A minibinder against a Xanthomonadaceae SDR family oxidoreductase

The starting design was a 66-residue minibinder that laid a helix and the edge of a three-stranded sheet against an SDR family oxidoreductase from Xanthomonadaceae. All structures were predicted, and each effect came from comparing computed interfaces rather than from measurement.

Target sequence: MENATRALRQHRYTPPLRRDGRPVDAGWHRRAGRRLMHDDGVSHTSACRLAADVNVKGVLNVAAAVLPQMIKQHSGHVFNTSSIAGRKVFGQGFAVYSASKFAVTAFTEGLRMEVGKKHNIRVTSIQPGIVATELPAQTTSAEYQAMMAGYAGTVRMLDPMDIADTILFAAQAPSNVNIAEVFVLPIDQV

Starting design: MAILTPEQRERLRELIAEAVSELGDDFTVVPNPPFADGRVRIRVFRDDDDDPVLVAEIDLVLAKEQ

In silico complex, binder last:
Amino acid sequence: MENATRALRQHRYTPPLRRDGRPVDAGWHRRAGRRLMHDDGVSHTSACRLAADVNVKGVLNVAAAVLPQMIKQHSGHVFNTSSIAGRKVFGQGFAVYSASKFAVTAFTEGLRMEVGKKHNIRVTSIQPGIVATELPAQTTSAEYQAMMAGYAGTVRMLDPMDIADTILFAAQAPSNVNIAEVFVLPIDQV
Amino acid sequence: MAILTPEQRERLRELIAEAVSELGDDFTVVPNPPFADGRVRIRVFRDDDDDPVLVAEIDLVLAKEQ
């Protein structure tokens, strides 16, 4: 596995921008699809354990990749994505997923305390409820698919734009204002 | 982060929303503070089971106040 520094160098050039402000070579679409299908014959139980490992380790690895430069420049802002499942256990079948999101929530809070005053770095936990996304149903657990089916027609889901607005609101706060956690739910979600 | 024009804010909003739509809750967003030359950089990482992957990066040049 390549470390975060090598991955960052692969995306450091500033290519001509598309009208939408993205680089001409927006590589995430191909890699996102491939990663969602990386369950090479792993059972449902093994897939749950792998997903928990990935969620926690991935967040830690991104932090390790970006913090050294932020510390050097005495400025920065990191948004980690947790979930309603990182504040409470979401329901039957979500024990492992929720445990991983609790870890992300706890890590984000601890990181904020460690780098805020000392290094002038803001750290925010975004904690969404259910969001209407393009993720294929077959790339998620059977419990997630059952949850989505149960919510169909009964919960007006958040739009990805709602999450983007939340992130931008927190990012654009004055530099000494750390919006530490944003717990954002559709009004219909209990 | 710096004050953005409405057009710049909309471009960033769309980039982040695309990341949310494609990655669900498996992403980290890292806005940089403005560079000395007025650029604002935002990076989006996929934080899955491999090394962190930079999946989107945009540099915006902030308009100087007239």

The binder's helix rested on the target helix running from P160 to Q172. Binder L12, I16, A17 and V20 supplied nonpolar contact, while R9 and R13 formed salt bridges with target D165. The binder's first strand made backbone hydrogen bonds to target F79 and T81, and binder F45 lay against target V62 and V66. Each variant was made from the parent, meaning the best design up to that point, and compared with it.

The first variant was L23V/G24W/E57S. Binder L23 had grazed target L135, G24 had grazed T133 and L135, and E57 had lain at the margin of Y13. With these edits, binding was predicted to be much poorer. The new W24 lay against target Y97, T133 and L135, but the pose shifted and binder I16 left target I167. A large ring may have been awkward in a glycine loop position, though the other edits could have contributed.

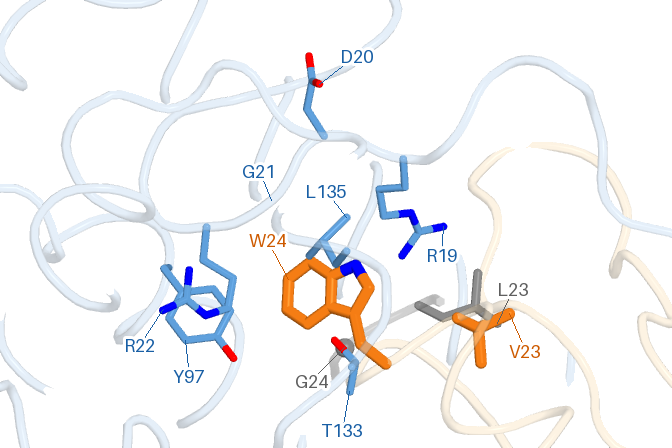
G24W and L23V near target Y97, T133 and L135, with old side chains in gray, new ones in orange and target residues in blue. Dashes in these pictures mark polar contacts in a single prediction; the discussion ignores those that don't recur across predictions.

In R13P/E57A, binder R13 had touched target M161 and L168 besides pairing with D165, while E57 had only brushed Y13. The variant showed greatly reduced predicted binding, and no reliable pose emerged. Proline cannot form that salt bridge and lacks the amide hydrogen that a helix uses, making it a plausible cause, although it was not tested alone.

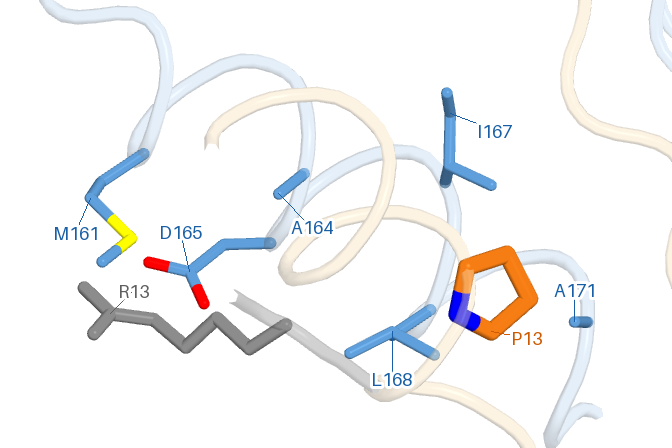
R13P laid onto the parent's pose, near target M161, D165 and L168.

E22R/G24L changed binder E22, which sat near the like charge of target E134, and G24, with its light contact to T133 and L135. This binder was a weaker predicted hit than the parent. R22 reached target W28 and H29, and L24 met L135, but the pose moved and binder F27 lost side-chain contact with target T81. Both replacements of G24 had accompanied a setback, suggesting that this loop benefited from glycine's backbone freedom.

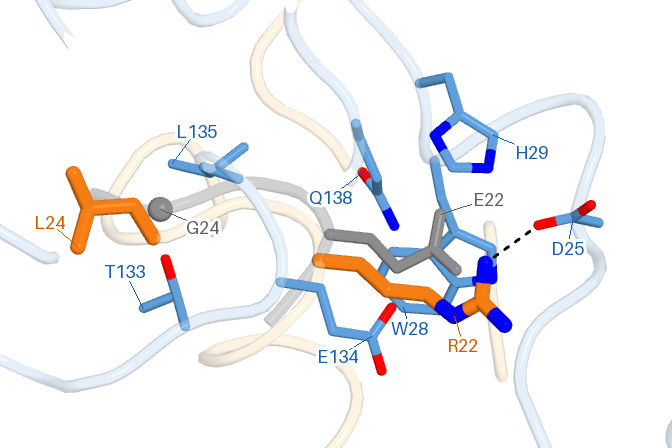
E22R and G24L near target W28, H29, E134 and L135.

L15G/P52A altered binder L15, a helix residue with no lasting target contact, and P52, a loop residue against target N61 and V62. With this pair, binding was expected to be better, and the variant became the parent. A52 kept only the V62 contact, but in the shifted pose binder D48 hydrogen-bonded to target N61, D49 met D53 and E14 met M161. Removing proline may have let the loop settle differently, though neither edit could be credited separately.

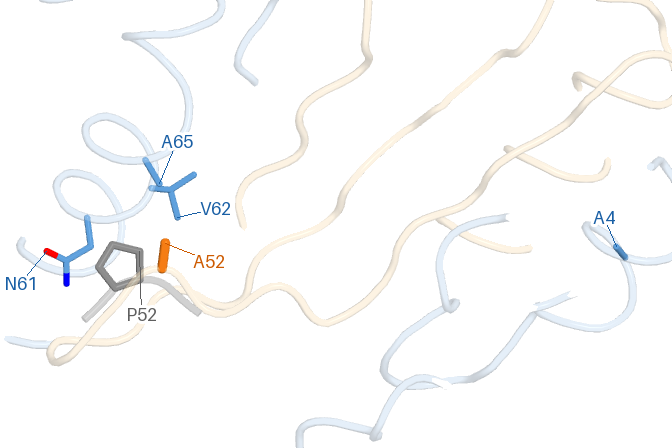
P52A near target N61, V62 and A65.

Next came R43W/R46W/L60H. Binder R43 and L60 had skimmed target V66 and R9, respectively, and R46 had been near the like charge of target R31. The variant showed sharply reduced binding in the prediction. The tryptophans found target L8 and W28, but the pose changed and the recently gained contacts of binder D48 and D49 disappeared. The added bulk may have displaced that loop.

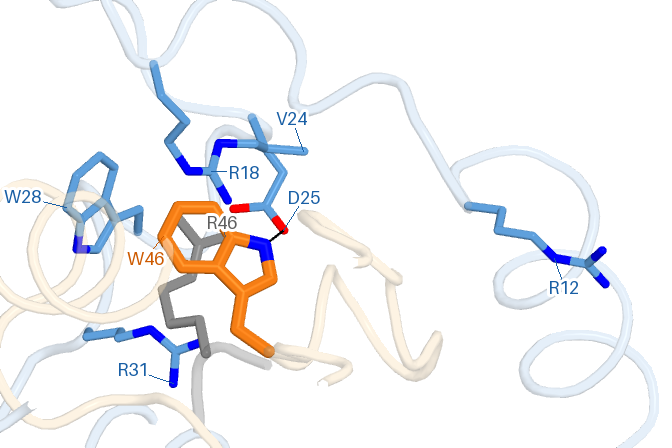
R46W near target W28 and R31.

In L12A/S21A/E22M, binder L12 had rested on target L168, S21 had touched P160 and made a backbone hydrogen bond with E134, and E22 had lain loosely near E134. This binder was predicted to be comparable to the parent, which was kept. Both alanines preserved the old contacts, while M22 reached target V24 and W28. A bond between backbones needs no particular side chain, which probably explained the tolerance at binder position 21.

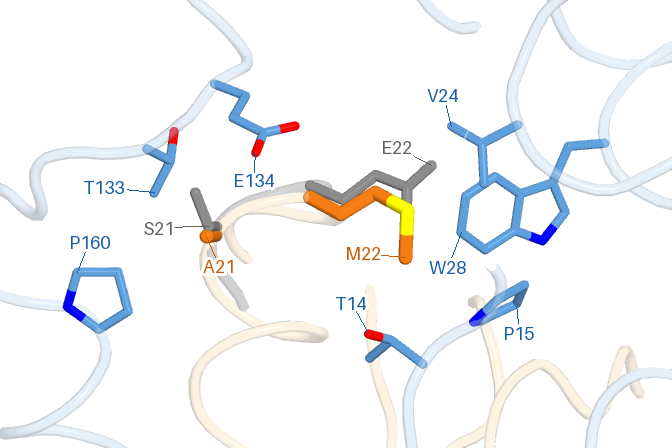
E22M and S21A near target V24, W28, E134 and P160.

D48G/A56L replaced binder D48, which had a salt bridge to target R31 and a backbone hydrogen bond to N61, and A56, which grazed target H11, R12 and Y13. With these edits, binding was likely to be about the same. G48 barely reached target V54 and L56 had no regular partner, but binder D50 took up a bond to target N61 as the pose adjusted. The loop apparently could compensate through a neighbor.

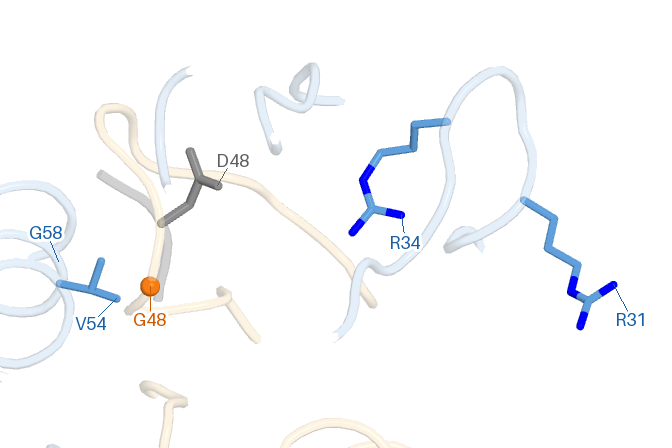
D48G near target R31, R34, V54 and G58.

In D25Y/E57R, binder D25 had hydrogen-bonded to target Y97 and formed a salt bridge with K101, whereas E57 had only skirted Y13 and T14. The variant showed far weaker predicted binding and could not be placed with confidence. Tyrosine removed the charge that complemented target K101, a likely cost. However, every variant that changed binder E57 had fared very poorly, so a role for that residue could not be excluded.

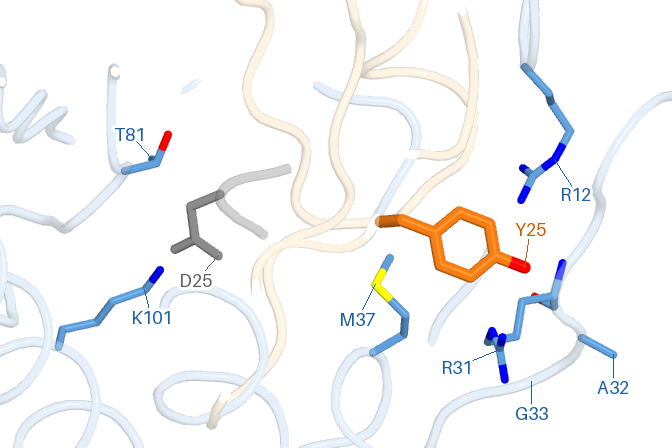
D25Y laid onto the parent's pose, near target T81 and K101.

A2E/L4E/E18P changed binder A2 and L4, which touched target Q172 lightly and more firmly, respectively, and E18, which brushed H11. In the model, this binder was a comparable hit to the parent. None of the new residues held a target contact, but binder I3 took over at Q172 in a shifted pose. Proline may have been tolerated because position 18 contributed little contact, unlike position 13.

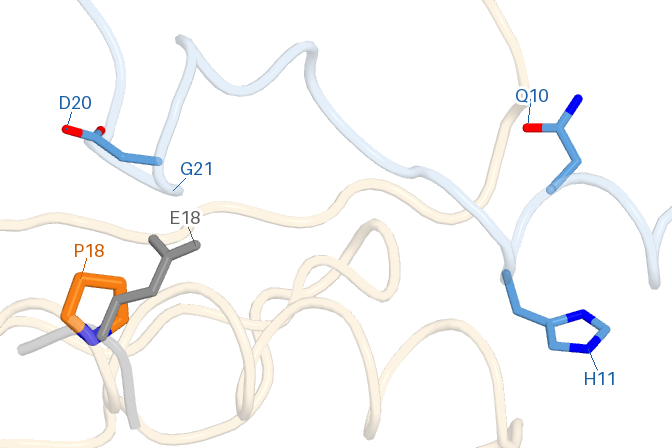
E18P near target Q10, H11, D20 and G21.

R46W/D59V again replaced the binder arginine near target R31, along with D59, which had no consistent partner. With this pair, binding was predicted to be much poorer. W46 lay against target W28 and A32, and V59 made a backbone hydrogen bond with H11, yet the pose shifted and binder D48 and D49 again lost their contacts with target N61 and D53. The repetition pointed toward R46W, without isolating it.

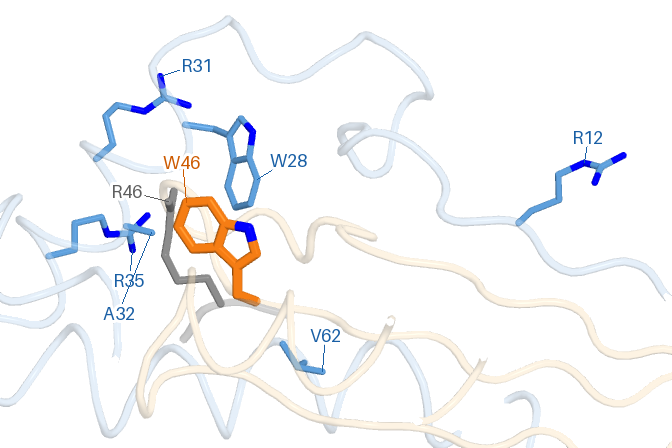
R46W near target W28, R31, A32 and R35.

In V30I/A56E/L60K, binder V30 had sat against target V66, while A56 and L60 had marginal contacts around target residues 9 to 13. The variant showed reduced predicted binding. I30 extended to target M70 and V78 as the pose moved, and neither new charged residue engaged the target. The contacts did not explain the decline; replacing nonpolar residues with charges may have unsettled the binder's third strand.

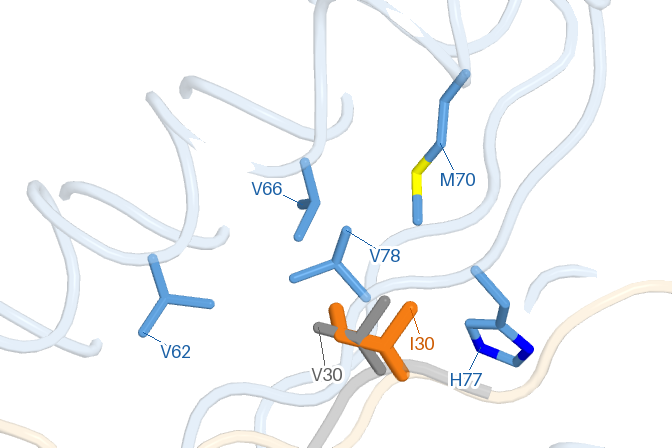
V30I near target V62, V66, M70 and V78.

P31I/D49P/D51E involved binder P31, against target H77 and F79, and D51, at the edge of N61. Binder D49 had formed a salt bridge with target R34 but also lay against the like-charged D53. This binder was a stronger predicted hit and became the parent. I31 kept its neighbors and added a backbone hydrogen bond with target H77, plausibly because isoleucine has the amide hydrogen that proline lacks. P49 touched target D53, V54 and K57 without the repulsion and made a backbone bond to N61, while E51 stayed peripheral. The shifted pose also brought the binder's helix against target W28 and R30. How the gain divided among the edits was unknown.

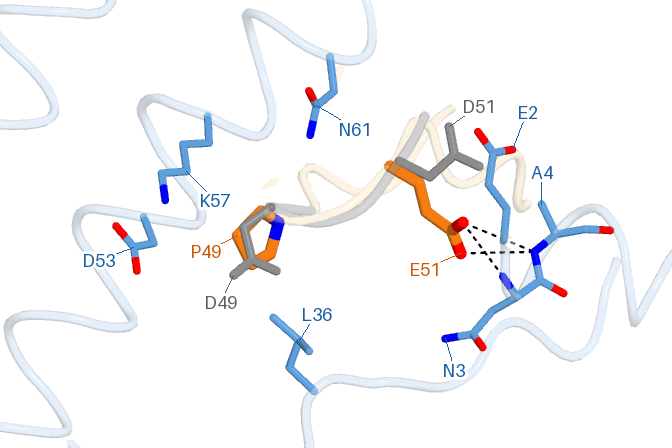
D49P and D51E near target D53, K57 and N61.

S21E/N32S revisited binder S21, beside target E134 and P160, and changed N32, which had no persistent contact. With these edits, binding was expected to be similar. E21 retained the backbone bond and added contact with target T133, at the price of a like charge near E134, while S32 remained unengaged. As with alanine, the backbone seemed to matter more than the side chain.

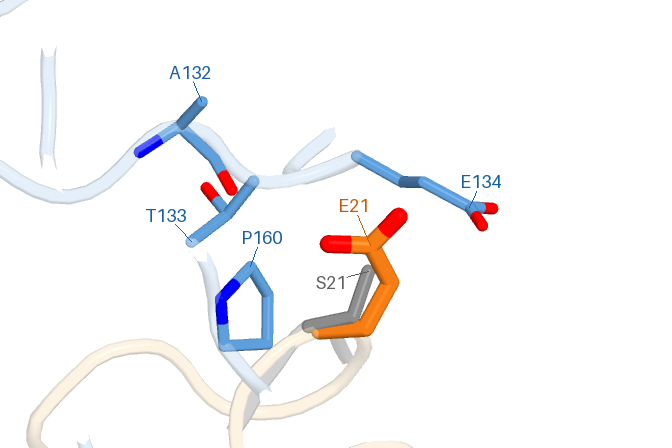
S21E near target T133, E134 and P160.

In E18K/P34N/D47L, binder E18 had formed a salt bridge with target R30, P34 had made a backbone hydrogen bond to Q73, and D47 had touched V54 and G58. The variant showed essentially unchanged predicted binding. The salt bridge and the Q73 bond were lost, but L47 added target V59, and binder F27 and T28 gained hydrogen bonds to target T81 and N80. Gains and losses may have balanced.

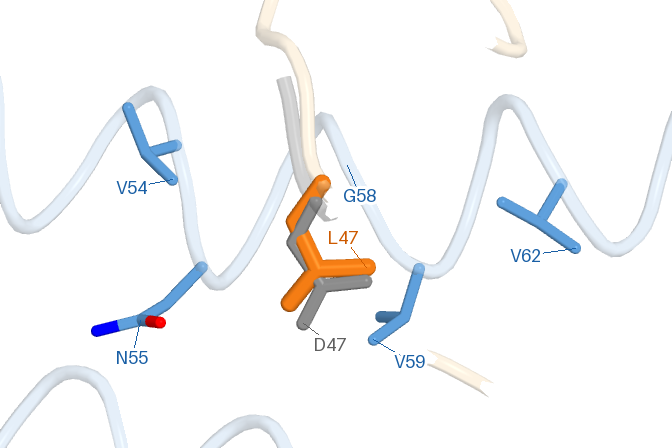
D47L near target V54, G58, V59 and V62.

R9Y/T28S replaced binder R9, which paired with target D165 and touched L168 and Q172, and T28, which rested on V62. This binder was modelled as comparable to the parent. Y9 hydrogen-bonded to target D165 and still met L168 and Q172, while S28 kept V62 and bonded to N80. A large side chain able to donate a hydrogen bond apparently could stand in for arginine here.

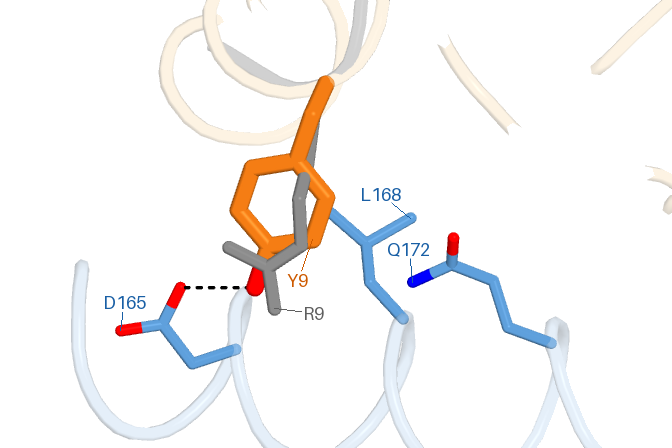
R9Y near target D165, L168 and Q172.

In R39K/R41H/D47E, binder R39 had touched target V24, R41 had grazed R19, and D47 had lain against V54 and G58. With these edits, binding was likely to be poorer. K39 and H41 held no target contact, and E47 exchanged target V54 for V59. A longer acid may have suited this nonpolar patch less well than leucine had. Binder I31 and P33 also lost contacts, but the same losses had been tolerated with E18K/P34N/D47L.

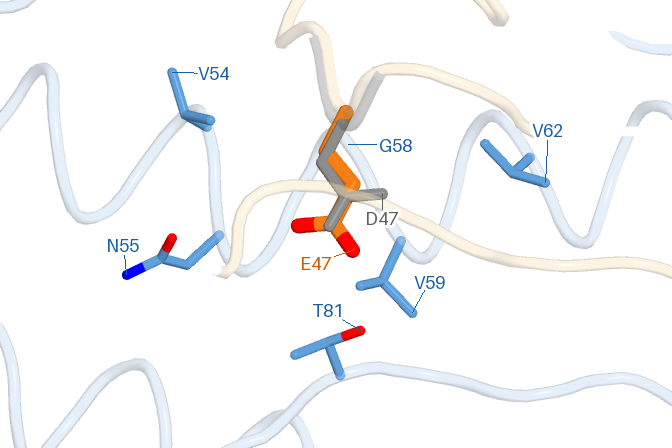
D47E near target V54, G58, V59 and V62.

R11I/E22I/L54G changed binder R11, which had a hydrogen bond involving the backbone with target W28, E22, loosely near E134 and Q138, and L54, against R31. The variant showed reduced predicted binding. I22 reached target W28, but I11 and G54 made no lasting contact, and in the shifted pose binder I16 and E18 left target W28 and R30. Glycine may have weakened the binder's third strand and its hold on this part of the target.

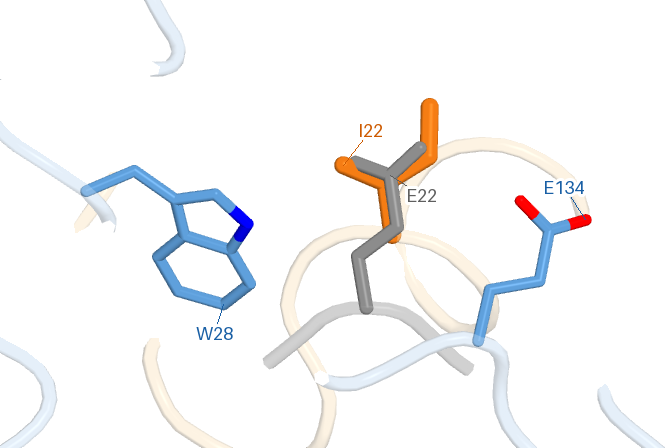
E22I near target W28 and E134.

The best design was therefore the one carrying L15G/P52A and P31I/D49P/D51E. Its predicted binding was far better than that of the start, with a confidently modelled interface in which the binder's third strand also made backbone hydrogen bonds with target D25, H29 and R31.

Final design: MAILTPEQRERLREGIAEAVSELGDDFTVVINPPFADGRVRIRVFRDDPDEAVLVAEIDLVLAKEQ

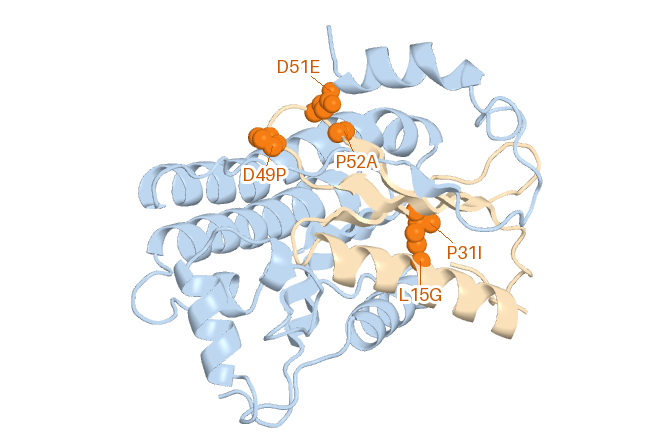
The final complex, with the target in pale blue, the binder in pale orange and side chains that differ from the start as orange spheres.

For this target, the predictions favored an intact binder helix with nonpolar residues at 12, 16, 17 and 20 facing target P160 to L168. They favored arginine at binder position 13 and a hydrogen-bond donor at 9 toward target D165, and aspartate at 25 toward Y97 and K101. Binder positions 27 to 31 served best as a strand bonded to target T81, F79 and H77, with isoleucine in place of proline at 31. Nonpolar binder residues at 30 and 45 covered target V62 and V66, and the preferred loop carried uncharged P49 beside target D53 and a small A52 beside V62. Binder positions 18 and 21 accepted varied side chains.

Although every edit was tested in combination, the predictions argued against proline at binder position 13, bulk at 24, tyrosine at 25, tryptophan at 46, and casual changes to the third strand at 54, 57 and 60. They favored keeping the helix, strand and loop seated together over adding local contacts with larger side chains.